The target is a nucleotidyltransferase domain-containing protein from a Chloroflexota bacterium.

Target sequence: MTRLPKLASNERLALNEYLARLRQQFAEKIVHVWLYGSKARGDSGSEADIDLLVVTQADGWEFEKKVNRLAVEIDLAYDVVLSDHLVDIDRFKQMAARHEPLYHSIQREGVDLWTTELQPTT

Starting minibinder sequence: QYKNEENLDKFIKARDKYKDSSFNLKQFKEKLEEKANGGFSDDDIELYEELYNLEQYYKRLFLEAIEAAKQ

Folding the sequences together gives this model.
């Protein structure tokens, strides 16, 4: 049973908005949104980026530009730094096949936000 | 708010440079962690310092751009 890491209120709101806008505009192009790094481990400092690996079905500079624009708007609105790195599904499969250390770290410690709902903080 | 698409595109590109340098640094850190018991070469240390300095440089430029956009 996977539990979501504790996030600050602004960080949780930022991720919820990011995911909602991705689902609204790009649902059929997104395969995973992996939260990784110190936020996924729960050992982050107050200044830490929110590390995201966004796995996509297709790419193109127009699609990537739109996602980057969305992320910038959220950075400014919620006072966070989304470090969202986009990779297509073929590259993600290469990371797995090559046993890349970052891929293993994500599989060990990451949270797939595309399939996992964030819980509200009370 | 942004005044036109070209100015927003330049801001997005600054963000991309920071994100790429941050990702490269994180990938290299994970690689180093896998070989920590085998020791680090001088070349490993030097490359880490270069990637770290690049990440810090682009981070500073990006955060300055954010502050300017809030004005």
């Amino acid at each position: 049973m996977t539990r979501l890491p504790k996030l600050a209120s602004n960080e949780r709101l930022a991720l919820n908005e990011y995911l909602a806008r991705l689902r609204q505009q790009f649902a059929e192009k997104i395969v995973h949104v992996w939260l990784y790094g110190s936020k996924a481990r729960g050992d982050s400092g107050s200044e830490a980026d929110i590390d995201l690996l966004v796995v996509t079905q297709a790419d193109g500079w127009e699609f990537e530009k739109k996602v980057n624009r969305l992320a910038v708007e959220i950075d400014l609105a919620y006072d966070v730094v989304l470090s969202d790195h986009l990779v297509d599904i073929d590259r993600f499969k290469q990371m797995a096949a090559r046993h890349e250390p970052l891929y293993h770290s994500i599989q060990r410690e990451g949270v797939d936000l595309w399939t996992t709902e964030l819980q509200p903080t009370t | 708010q942004y005044k036109n698409e070209e100015n927003l595109d330049k801001f997005i590109k600054a963000r991309d440079k920071y994100k790429d340098s941050s990702f490269n640094l994180k990938q290299f850190k994970e690689k180093l962690e896998e070989k920590a018991n085998g020791g680090f070469s001088d070349d490993d240390i030097e490359l880490y310092e270069e990637l770290y300095n690049l990440e810090q440089y682009y981070k500073r430029l990006f955060l300055e751009a954010i502050e300017a956009a809030k004005q």

All structures and binding effects described here are computed, not measured.

Design 1 makes the replacements Y2K and D16N in the binder, and the interface is predicted to become neither stronger nor weaker. Tyr2 rests against target Leu76, whereas Lys2 finds no lasting partner. Asn16 preserves the hydrogen bond from Asp16 to target Asn68, which now also bonds to binder Arg15. Neither the ring nor the negative charge appears essential. The starting sequence remains the running best.

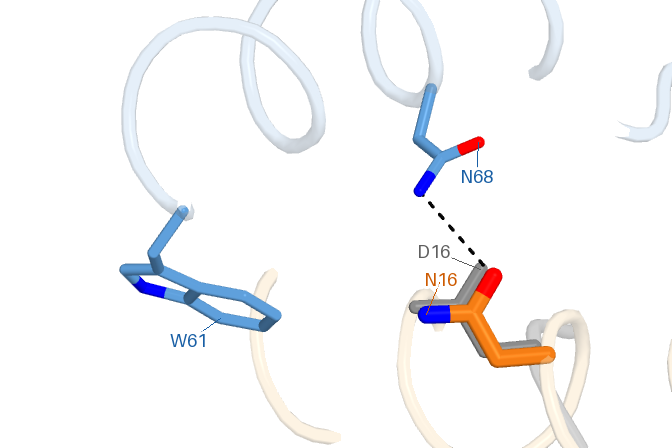
D16N beside target Trp61 and Asn68, with the old side chain gray, the new one orange and target residues blue. Throughout, dashed lines are the polar contacts of just the one model drawn; a bond that most other predictions lack is treated as absent in the text.

Design 2, containing I66K, is predicted to bind more tightly. Ile66, on the binder's second helix, lies against target Leu76. Lysine instead forms a salt bridge with target Asp79 and a hydrogen bond to the backbone of Val80. Elsewhere, binder Ile12 and Arg15 pick up target Val72 and Asn68, respectively, while binder Glu5 loses its salt bridge to target Arg69. A long, positive side chain probably suits this acidic loop. Lys66 is carried forward.

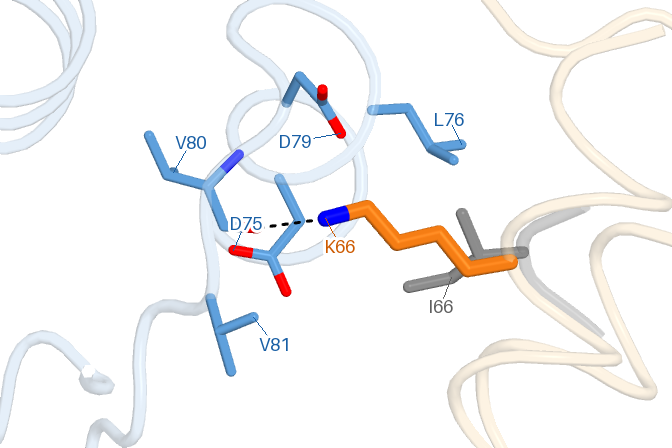
I66K with target Leu76, Asp79 and Val80.

Design 3 combines K19Y and K66I, and the expected effect on affinity is strongly detrimental. No reliable bound arrangement emerges, so the new contacts are unknown. Lys19, on the first helix, had touched target Ser83 and engaged both the backbone and the carboxylate of Asp84. Since K66I merely restores the starting residue, suspicion falls on Tyr19, whose rigid ring may not fit where lysine does.

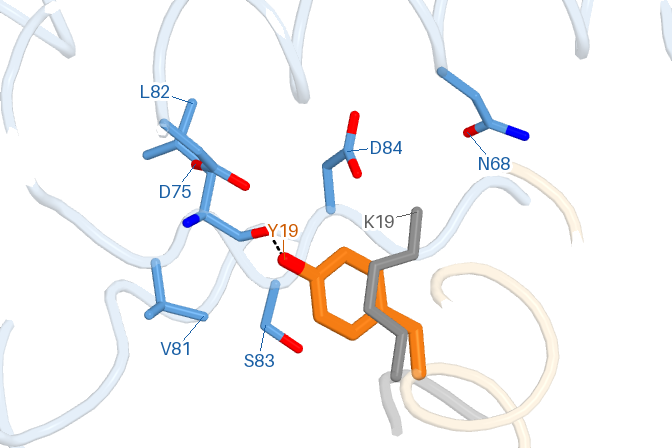
K19Y with target Asn68, Ser83 and Asp84.

Design 4 introduces A69V, and its computed affinity comes out ahead of the running best. Both alanine and valine, near the end of the second helix, contact target Leu76. The partner is unchanged, but valine's extra methyl groups plausibly cover more of its hydrophobic surface. Val69 is kept.

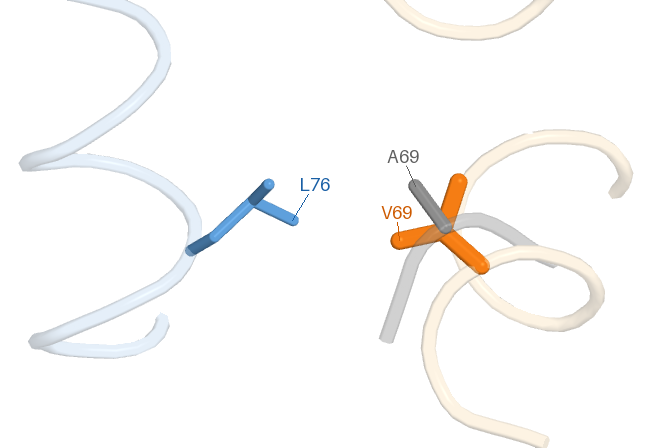
A69V beside target Leu76.

In design 5, predicted affinity following F11Y turns out essentially unchanged. Either ring, projecting from the first helix, sits against target Val72 and Leu76. The added hydroxyl gains no partner, which suggests that the ring does the work. Phe11 stays.

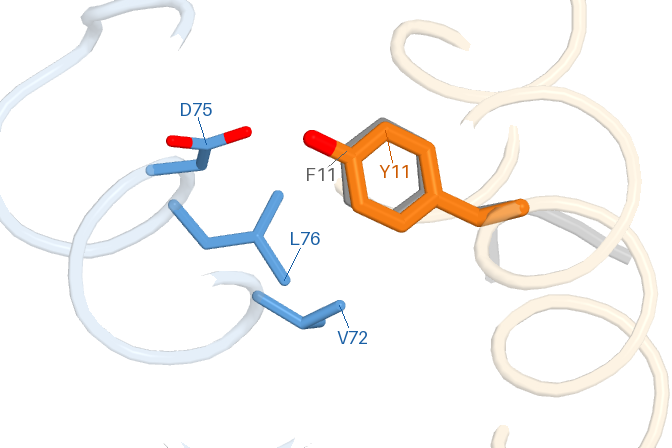
F11Y with target Val72, Asp75 and Leu76.

Design 6 pairs K19V with E34R, which, by prediction, probably impairs recognition of the target. Val19 touches target Ser83 and His85 but cannot reproduce lysine's salt bridge to Asp84 or its side-chain hydrogen bonds. Binder Arg15 and Asp16 also let go of target Asn68. Arg34 retains glutamate's contact with target Pro101 and adds a hydrogen bond to the backbone of His99. The lost polar network is a plausible cost, although the two replacements cannot be separated. Neither is kept.

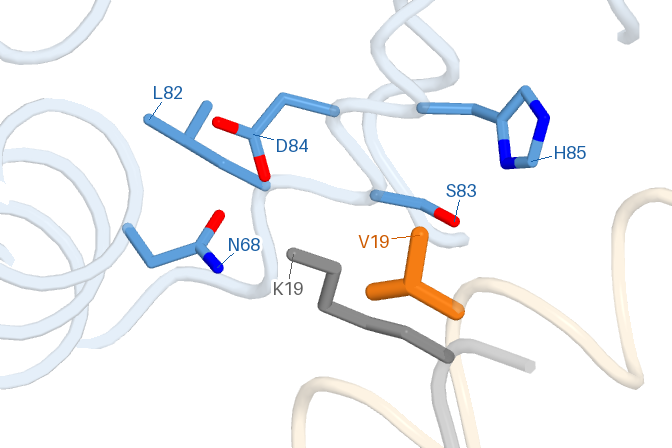
K19V with target Asn68, Ser83, Asp84 and His85.

Under F62H, in design 7, the modelled interface is about as strong as before. Histidine takes over phenylalanine's contact between the second helix and target Val81, and binder Lys66 gains one with target Leu76. A smaller, more polar ring seems acceptable here without offering an advantage, and the running best retains Phe62.

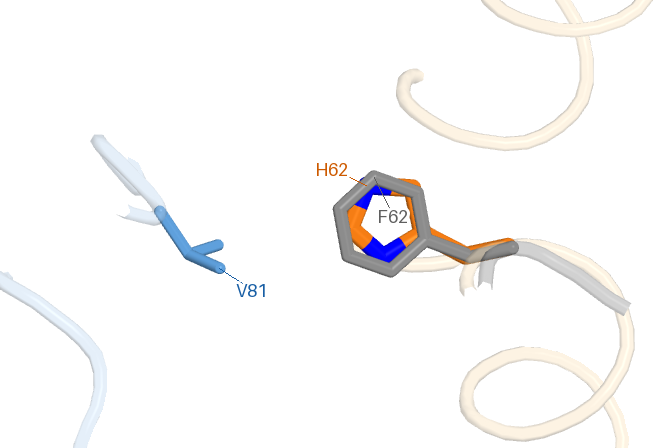
F62H beside target Val81.

Design 8, containing E30K and K66E, is predicted to bind far more loosely. The binder cannot be placed on the target with confidence, leaving only the old contacts as evidence. Glu30, on the first helix, had lain against target Pro101 and Leu102 and hydrogen-bonded to Ser105, while Lys66 had paired with target Asp79. Glu66 could be repelled by that aspartate, but either charge reversal may contribute. Both are discarded.

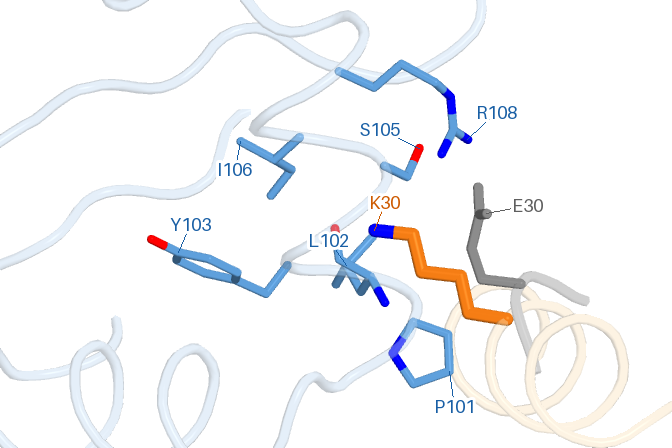
E30K, superimposed on the earlier design's pose, with target Pro101, Leu102, Ser105 and Arg108.

Design 9 makes the replacement R15K, and the expected effect on affinity is beneficial. Arg15, on the first helix, bridges target Asp75 and Asp84. Lysine keeps the Asp75 salt bridge, the contact with target Val72 and a hydrogen bond to the Leu82 backbone, but gives up Asn68, Ala71 and Asp84. Binder Glu5 regains target Arg69, while binder Asp16 loses its bond to Asn68. These contacts do not readily explain the gain, and they show that a busier side chain need not be better. Lys15 joins the running best.

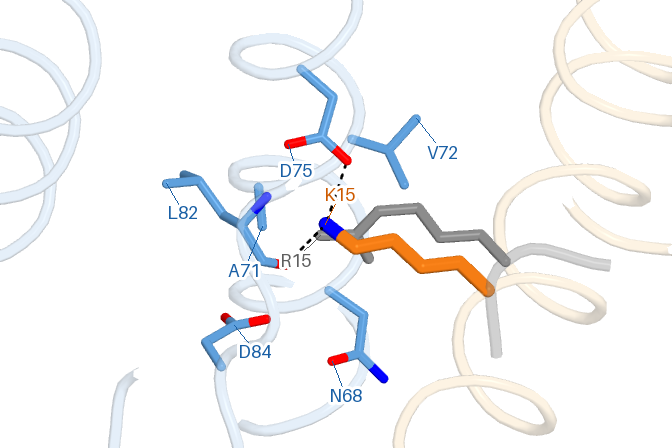
R15K with target Val72, Asp75, Leu82 and Asp84.

Design 10 carries K15E, and its computed affinity falls far behind the running best. Glutamate puts a negative charge next to target Asp75, where lysine had a salt bridge, and the bond to the Leu82 backbone disappears. Binder Lys19 shifts to take up both partners, abandoning its hydrogen bonds to target Asn68 and the Asp84 backbone. Charge repulsion probably drives the loss, and the disturbance spreads to a neighbor. Lys15 stays.

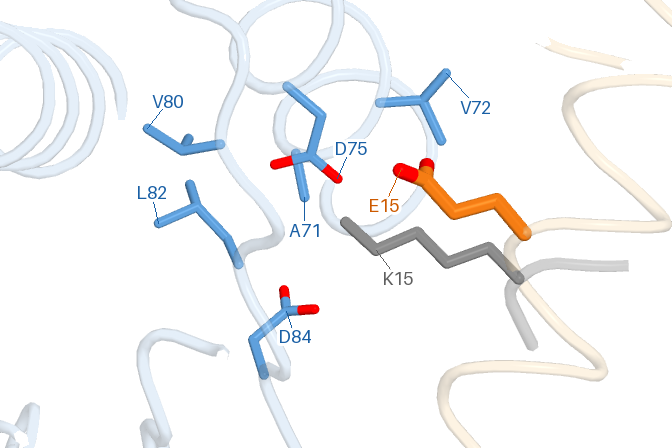
K15E with target Val72, Asp75 and Leu82.

In design 11, predicted affinity following K19S turns out much lower. Serine only grazes the target strand from Leu82 to His85, and lysine's bonds to Asn68 and Asp84 are gone. New contacts elsewhere, including a hydrogen bond from binder Asp20 to target His85, do not compensate. Serine seems too short to supply either the polar links or substantial packing, and it is not adopted.

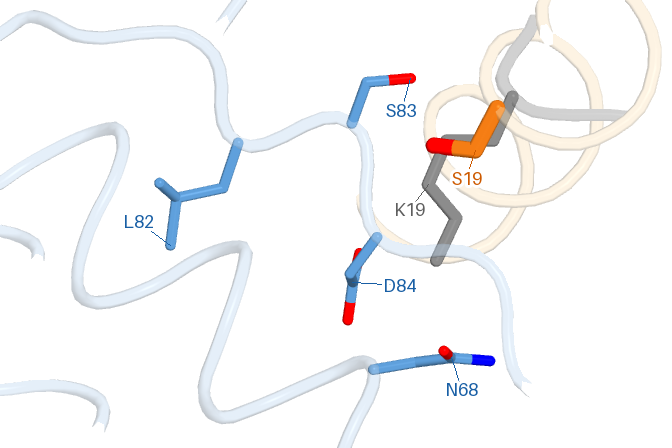
K19S with target Asn68, Leu82, Ser83 and Asp84.

Design 12 combines K15H and K70S, which, by prediction, probably impairs recognition severely. His15 still reaches target Val72 and the Leu82 backbone, but offers Asp75 a hydrogen bond in place of a salt bridge. At the end of the second helix, Lys70 only brushes target Asp79, and Ser70 only brushes Leu76. Losing the charge at position 15 is the likelier cause, though this pairing cannot establish it. The running best stands.

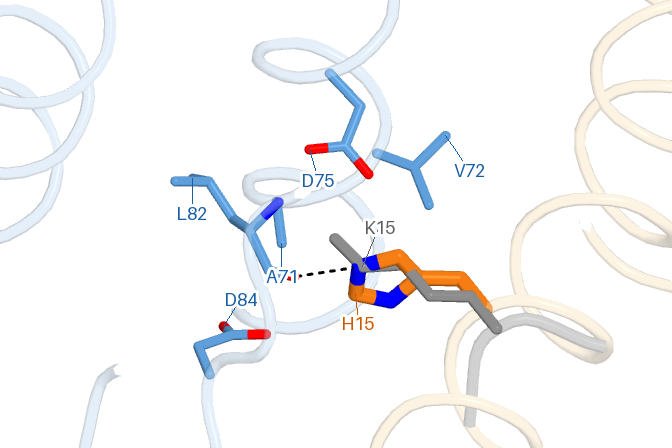
K15H with target Val72, Asp75 and Leu82.

Under D16H, in design 13, the interface is predicted to grow neither stronger nor weaker. In this background Asp16 makes only glancing contact with target Asn68, and histidine does the same. The position appears peripheral, and Asp16 is retained.

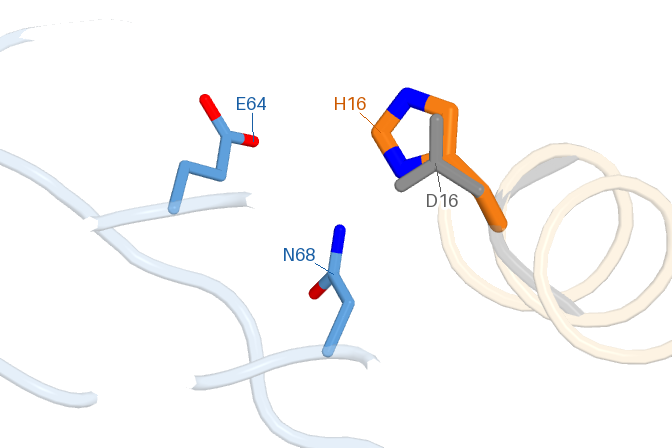
D16H with target Glu64 and Asn68.

Design 14, containing E34M, is expected to bind with about the same tightness. Methionine, late in the first helix, leans on target Pro101 as glutamate does. Binder Gln27 gains hydrogen bonds to target Glu100 and the Leu102 backbone, and binder Glu30 gains a salt bridge to target Arg108. However, Glu30 loses its Leu102 contact and Ser105 hydrogen bond, and binder Phe23 leaves target Leu53. These shifts may cancel out. Glu34 stays.

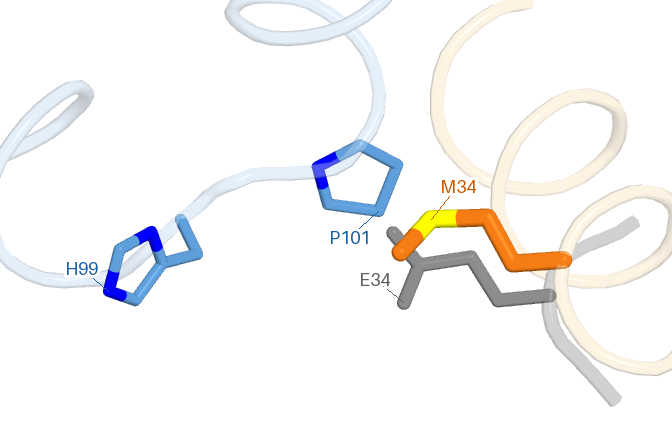
E34M with target His99 and Pro101.

Design 15 brings together S22H and E30A, with a beneficial computed effect on affinity. Ser22, midway along the first helix, has no stable partner, whereas histidine reaches target Asp49 and Asp51 and hydrogen-bonds to both. Ala30 gives up target Ser105 but stays against Pro101 and Leu102. Nearby, binder Lys31 meets Pro101 and binder Glu34 bonds to target His104. The gain could come from engaging the aspartates, from a closer fit around alanine, or from both. The pair is carried forward.

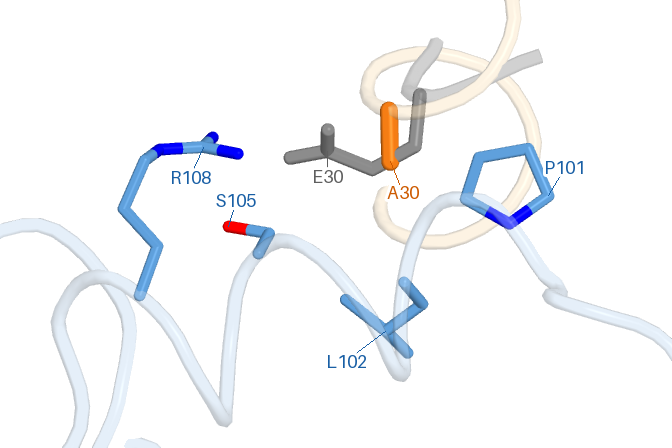
E30A with target Pro101, Leu102, Ser105 and Arg108.

Design 16 carries K19I and K31H, and its predicted affinity comes out roughly even with the running best. Ile19 forfeits lysine's salt bridge and hydrogen bonds but lies along target Ser83, Asp84 and His85. His31 has only a faint contact with target Pro101, against which Lys31 rests. At least in this background, sufficient nonpolar packing may substitute for charge at position 19. Neither replacement is retained.

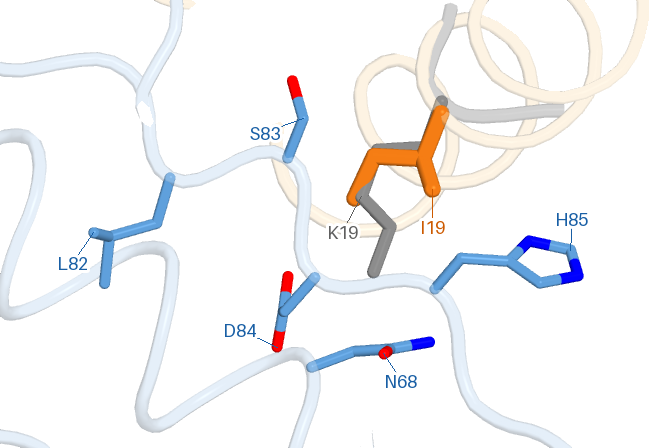
K19I with target Ser83, Asp84 and His85.

In design 17, modelled affinity following A30M and K66I turns out much lower. Met30 adds target Tyr36 and Ser105 to alanine's contacts, but binder Lys31 comes away from target Pro101. Ile66 holds neither of lysine's target partners, Leu76 and Asp79. A cost at position 66 agrees with design 2, while any crowding by methionine remains conjecture. Both replacements are dropped.

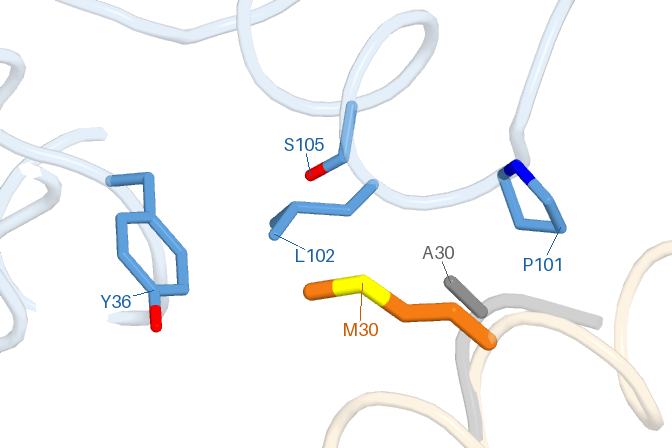
A30M with target Tyr36, Pro101, Leu102 and Ser105.

The best overall is design 15, which carries R15K, S22H, E30A, I66K and A69V. It is predicted to bind far better than the starting sequence, and its interface is modelled with confidence.

Final sequence: QYKNEENLDKFIKAKDKYKDSHFNLKQFKAKLEEKANGGFSDDDIELYEELYNLEQYYKRLFLEAKEAVKQ

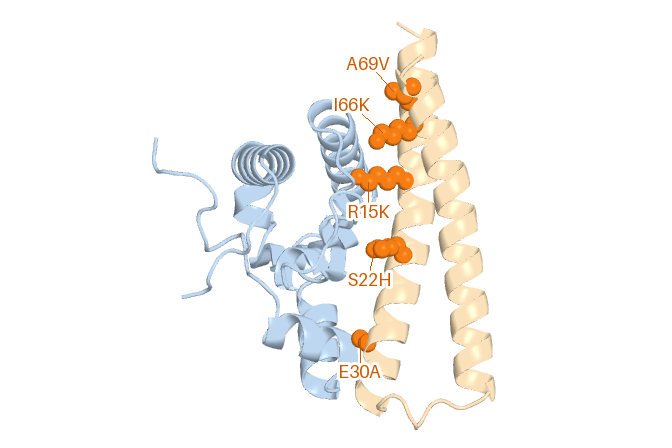
The whole final complex, with the target pale blue, the binder pale orange and the side chains that differ from the start as orange spheres.

The predictions favor a binder that meets this target's aspartates with positive charges and hydrogen-bond donors. Binder Lys15 pairs with target Asp75, Lys66 with Asp79, Lys19 with Asp84 and Lys26 with Asp51. The evidence is clearest at position 15, where lysine outdoes even arginine, and at 66, where it outdoes isoleucine. Position 19 seems to need a side chain that fits along the target strand, as lysine and perhaps isoleucine do. His22, facing target Asp49 and Asp51, is favored together with Ala30, facing Pro101 and Leu102.

Hydrophobic contacts complete the interface. Binder Phe11 covers target Val72 and Leu76, binder Val69 is preferred to alanine against Leu76, and binder Phe23, never varied, meets target Leu53, His85 and Leu102. Positions 11 and 62 each accept another ring, and positions 2, 16 and 34 show some latitude. The predictions argue against glutamate at 15 and serine at 19 and, less directly because other replacements accompany them, against histidine at 15, tyrosine or valine at 19, and glutamate at 66.